Client: What surface does this minibinder cover on the putative UMP-CMP kinase from Theileria?

Consultant: A largely nonpolar patch formed by helices, with loops along its edge. Nothing here comes from an assay: the structures and all effects on binding are a model's predictions.

Client: These are the sequences.

Target: MPASGKTTISYKLEEIFGFKHISAGECLREEMDDSNSQYSSLIRSYIDKGEIVPGHITLSLMRKKINSFGWGKTVVTIDGFPRNLDNVQCWVREMSDIVEVINLICFVCSEETIKDRLKHRTEEMERSDDKLSVLENRLRVFRDQTDPVVLCFNAASKCLTINADAPREEVWDQVDRYIQSLGYKHVN

Starting binder: MKKYTENDLFMKALLVVASVVQESLQDEELLKILSNDEEMLEFAKKLAEKYGITEEELFERVMKEVEKLMENEAFKKFREKVKEELEKRNQ

Predicted starting complex, target first:
Amino acid sequence: MPASGKTTISYKLEEIFGFKHISAGECLREEMDDSNSQYSSLIRSYIDKGEIVPGHITLSLMRKKINSFGWGKTVVTIDGFPRNLDNVQCWVREMSDIVEVINLICFVCSEETIKDRLKHRTEEMERSDDKLSVLENRLRVFRDQTDPVVLCFNAASKCLTINADAPREEVWDQVDRYIQSLGYKHVN
Amino acid sequence: MKKYTENDLFMKALLVVASVVQESLQDEELLKILSNDEEMLEFAKKLAEKYGITEEELFERVMKEVEKLMENEAFKKFREKVKEELEKRNQ
Repeated sequence: MPASGKTTISYKLEEIFGFKHISAGECLREEMDDSNSQYSSLIRSYIDKGEIVPGHITLSLMRKKINSFGWGKTVVTIDGFPRNLDNVQCWVREMSDIVEVINLICFVCSEETIKDRLKHRTEEMERSDDKLSVLENRLRVFRDQTDPVVLCFNAASKCLTINADAPREEVWDQVDRYIQSLGYKHVN
Repeated sequence: MKKYTENDLFMKALLVVASVVQESLQDEELLKILSNDEEMLEFAKKLAEKYGITEEELFERVMKEVEKLMENEAFKKFREKVKEELEKRNQ
């Protein structure tokens, strides 16, 4: 879900459990801003509209990050992937026989809460009707393209659903308890 | 002949079932498939073949995982909602 705080949680997972974090969105933004990239214009066109970038592009960027960590050395958290069926297909083709998927963590937040959080940020930094329009399209994309994927992970008992309407401390407590229930320990 | 990991079988089955859902939601005629177990399974078999899941042992093992996903309560609840919507449209 957009504006659900999942990136903040991913950074805490790295701090507290030593997991390596990959943000698909950051990978895409870095590539989009690279004037030498063959993908820059294409990525920009999808992101500007709130649409999902083709999975083979996103996955190639994420693989570069995994290469830099070293294969087989740690648990990796990936934020913002998979978001649709194309993403899953790319993963099945390129990753599913070499990387084990432990679980999907789904942060569910009411649309009113998401809009309130983004409206507050917009008023603090800058106003933009285009930013709200992009948010509304991202919510539509999530419903139409991401929800079928989440349903199937849930049907496989591989989806932890987190109520992100709660304060960030309570959201973290839910994630922390879940990760520890899988057998992982704080690195501190 | 080839050995397959449990994760690979799961992810392939997930791909197939998610494809059934997504394609059915985009086409009103296909939406009716979600209310019929046999038609849904047949459509899932066609999608598995589309994704290259055609070797006999792989196909059988992936489809077994597909059936498990389709029997799950969360998926059944989704299908019941679809059936109710189709009945309202036919009234």

Taking that binder as the reference, what does the candidate D8N/N72H do?

Consultant: It is disfavored by the calculation. In the reference, binder D8 in helix 1 hydrogen-bonds to target S96, and binder loop residue N72 to the backbone of target A155. The candidate cannot be placed reliably, so its contacts are unknown.

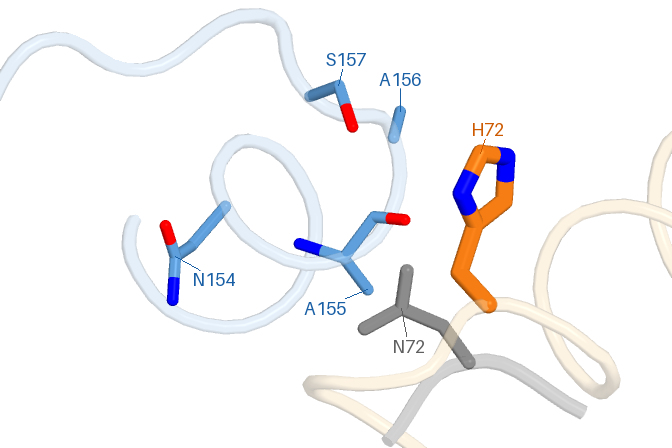
N72H near target N154 to S157, with the old side chain gray, the new one orange and target residues blue. Only one of the repeated predictions is pictured each time, with dashes for its possible hydrogen bonds; the discussion ignores those that don't recur across predictions.

Client: And L69M/N72K?

Consultant: The calculation strongly disfavors it. Binder L69, in helix 4, normally rests against target A155 and A156. Placement is again uncertain. Both candidates replace N72, which suggests its hydrogen bond matters, though neither isolates it.

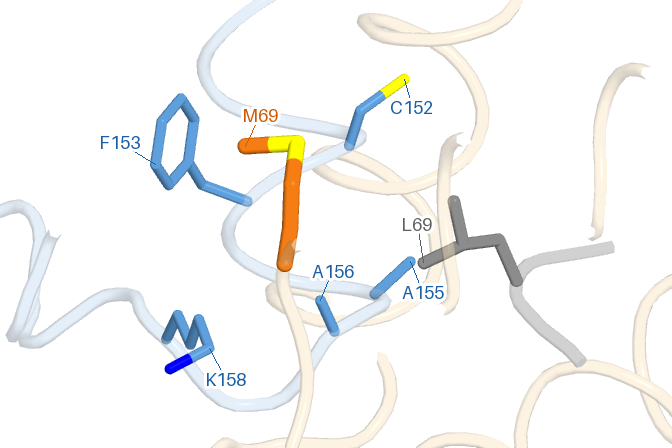
L69M overlaid on the reference pose, near target C152, A155 and A156.

Client: What about D8Q/L69M?

Consultant: Strongly favored, and it becomes the reference. Binder Q8 hydrogen-bonds to target D97 instead of S96, while M69 keeps A155 and A156 and adds C152. Removing a negative charge near D97 may help, as may methionine's flexible reach, but their contributions cannot be separated.

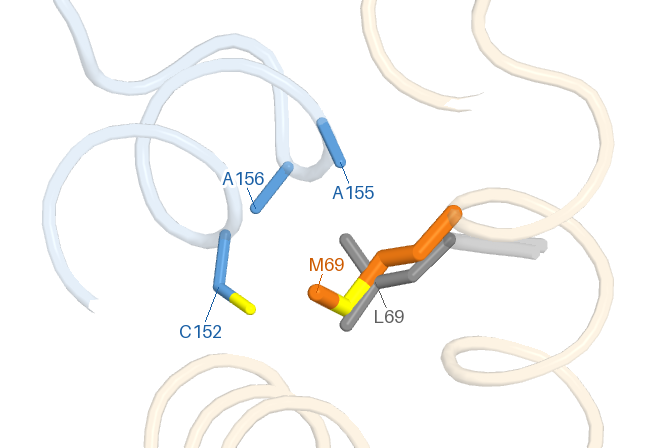
L69M with target C152, A155 and A156.

Client: Next, L14W/S19N in helix 1?

Consultant: That pair is heavily disfavored. Binder W14 retains leucine's contacts with target V88, C152 and F153 and adds P82 and V149, but N19 only grazes target L85, which serine lay against. Binder F10 and A18 also lose contacts, so the bulky ring may displace its neighbors.

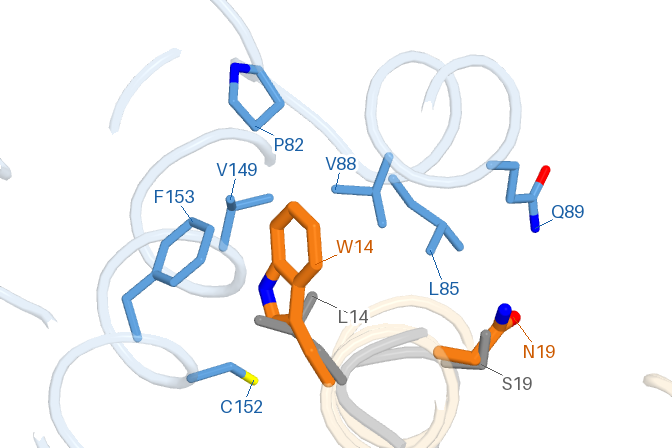
L14W/S19N with target P82, L85, V88, Q89, V149, C152 and F153.

Client: How does Y51L fare?

Consultant: The calculation is indifferent, and the reference stays. Binder Y51 in helix 3 leans on target Q89, which the shorter leucine hardly reaches. That contact appears dispensable.

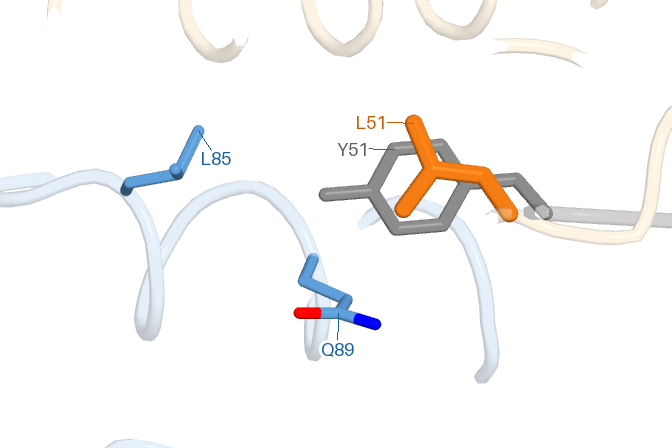
Y51L beside target L85 and Q89.

Client: And F10Y/M11R?

Consultant: Disfavored by a wide margin. Binder F10 sits against target V101, F153, A156 and K158, and M11 against V92 and V101. A hydroxyl or a charge might be awkward in these mostly nonpolar surroundings, but there is no dependable pose to show it.

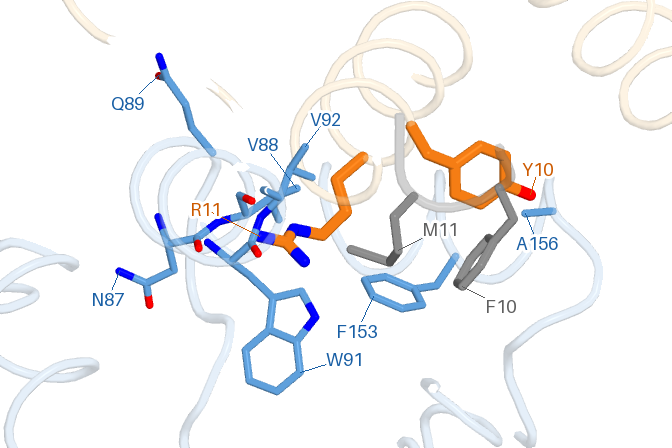
F10Y/M11R overlaid on the reference pose, near target W91, V92, F153 and A156.

Client: What happens with M11F/M69I?

Consultant: The calculation strongly disfavors this candidate. Binder F11 keeps target V101 and trades V92 for W91, S96 and F153, while the shorter, branched I69 loses C152. Binder F10, A18 and F75 shed contacts too. Either change could be responsible.

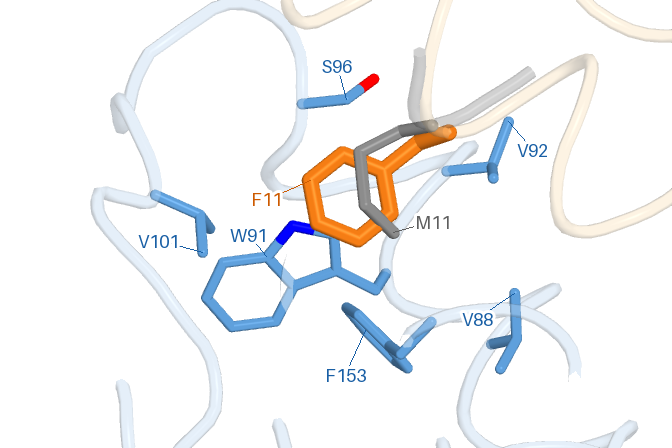
M11F with target V88, W91, V92, S96, V101 and F153.

Client: Then L15H/A18L?

Consultant: It is favored, and both changes enter the reference. Binder H15 keeps leucine's contacts with target V88, Q89 and V92. Where A18 touches only target C152, L18 also reaches L85, V88, P148 and V149. Filling that nonpolar space is a plausible explanation, although the changes come together.

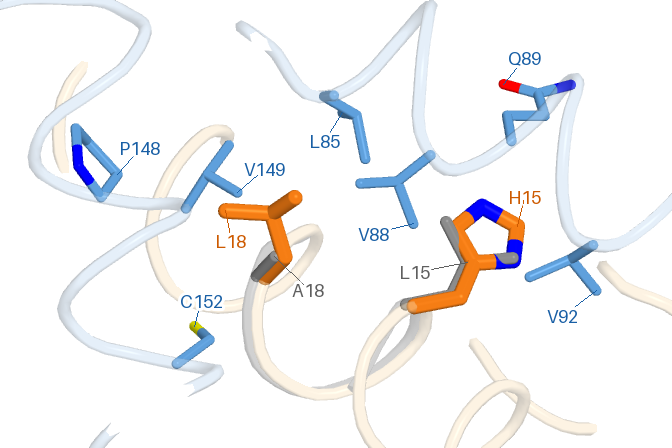
L15H/A18L with target L85, V88, Q89, V92, P148, V149 and C152.

Client: What of A74R/F75Y, in helix 5?

Consultant: Sharply disfavored. Binder A74 merely brushes target L151 and N154, while F75 lies against L151 and A155. The candidate has no trustworthy placement, so contacts cannot explain the result.

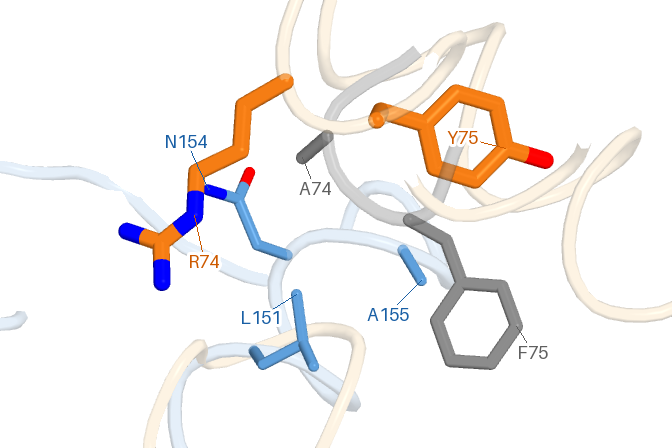
A74R/F75Y overlaid on the reference pose, near target L151, N154 and A155.

Client: And N72L alone?

Consultant: This single change is strongly disfavored by the calculation. The pose is uncertain, but leucine's side chain cannot make asparagine's hydrogen bond to the backbone of target A155. Histidine and lysine can donate hydrogen bonds and also appear in disfavored candidates, so asparagine's particular geometry may matter.

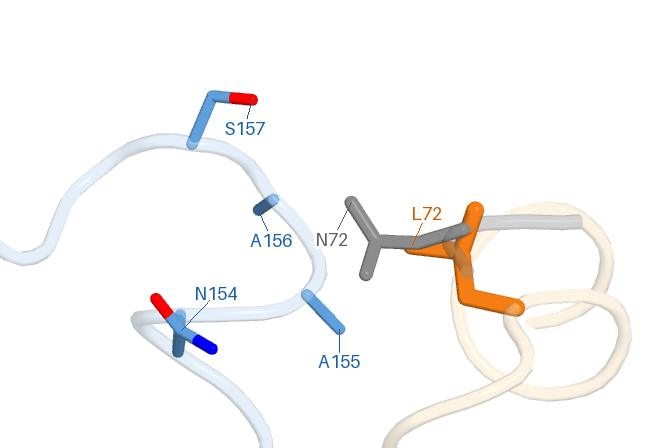
N72L near target N154, A155, A156 and S157.

Client: How about L18N?

Consultant: The calculation disfavors it. Binder N18 forms hydrogen bonds to target Q89 and the L85 backbone, but gives up P148, V149 and C152, and binder H15 loses V88 and Q89. The new bonds apparently do not repay the lost nonpolar packing.

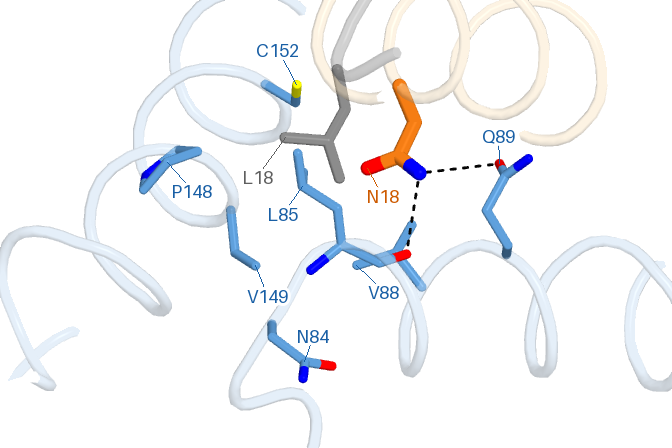
L18N with target L85, V88, Q89, P148, V149 and C152.

Client: And L14M/H15K?

Consultant: Heavily disfavored. Binder L14 normally meets target V88, C152 and F153, and H15 meets V88, Q89 and V92. Two flexible side chains, one charged, may fit there poorly, but without a reliable pose that is conjecture.

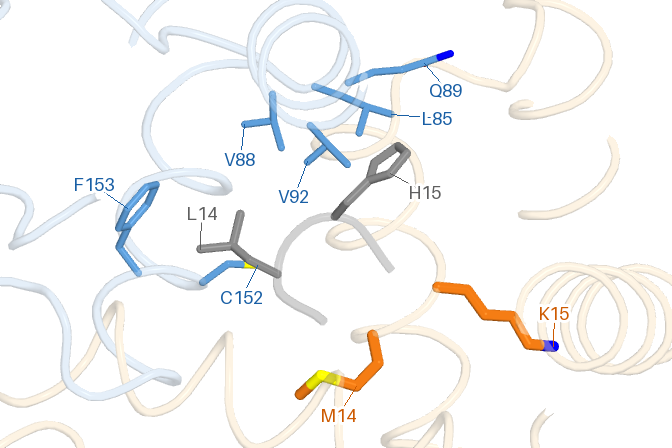
L14M/H15K overlaid on the reference pose, near target V88, Q89, V92, C152 and F153.

Client: What does M11Q do?

Consultant: It is favored by the calculation and joins the reference. Methionine simply rests against target W91, V92 and V101. Glutamine keeps V101, trades V92 for S96, and hydrogen-bonds to W91 and the V99 backbone. A neutral amide of similar length seems to suit these polar partners. Nearby, binder K12 gains a salt bridge with target D97, and Q8 shifts its bond to that residue's backbone.

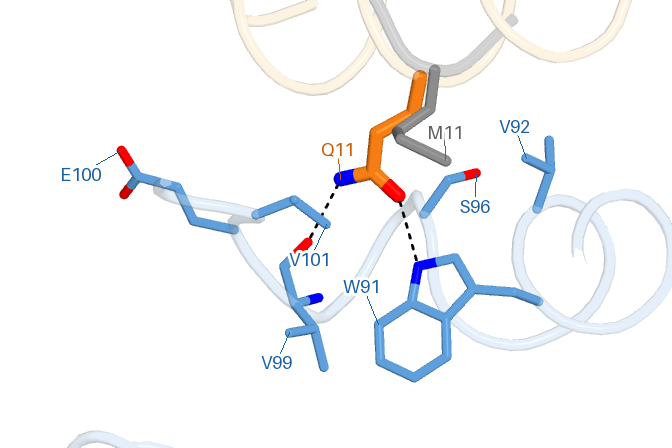
M11Q with target W91, V92, S96, V99, E100 and V101.

Client: Next, Q8K/H15Y?

Consultant: The calculation disfavors it by a large margin. Binder K8 swaps the backbone hydrogen bond for a salt bridge with target D97, but K12 loses its own. Binder Y15 keeps target Q89 and exchanges V92 for L85 and V88. Farther away, binder N72 loses its bond to A155, suggesting the fit shifts across the interface.

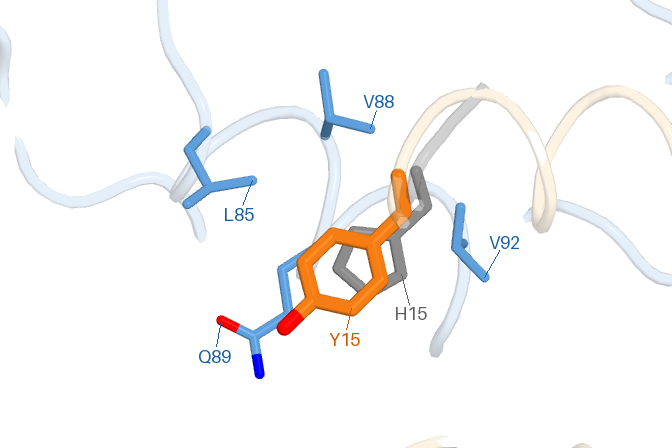
H15Y with target L85, V88, Q89 and V92.

Client: And V17A?

Consultant: Neither favored nor disfavored, so it is not carried forward. Valine and alanine at this helix 1 position both only skim target C152, which probably leaves little to lose.

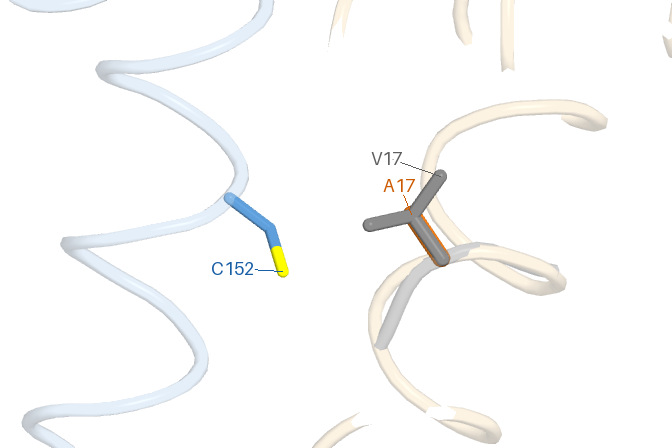
V17A beside target C152.

Client: Which design comes out best overall?

Consultant: The one carrying D8Q/M11Q/L15H/A18L/L69M. It is strongly favored over the start, and its interface is predicted with confidence.

Final binder: MKKYTENQLFQKALHVVLSVVQESLQDEELLKILSNDEEMLEFAKKLAEKYGITEEELFERVMKEVEKMMENEAFKKFREKVKEELEKRNQ

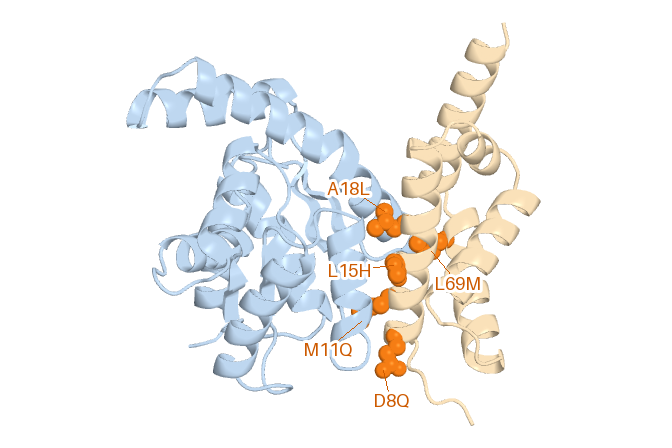
The final complex, with the target pale blue, the binder pale orange and side chains that differ from the start as orange spheres.

Client: So what does this target want from a binder?

Consultant: The predictions favor a nonpolar center with well-placed polar groups at its edges. Binder F10, L14 and L18 cover target V101, F153, C152 and the space between V88 and P148, with H15 against Q89 and V92. Binder M69, F75 and F78 cover the stretch from target L151 to A156. At the edges, the favored design uses amides at binder positions 7, 8 and 11 to bond to the target's loop backbone and W91, K12 to pair with target D97, and N72 to bond to the A155 backbone.

The clearest things to avoid are replacing binder N72 and putting a polar residue such as asparagine at position 18. Extra bulk at 14 or 15 and added positive charges look unpromising, though that evidence comes from paired changes. Binder positions 17 and 51 tolerate the smaller side chains tried, with no predicted gain in binding.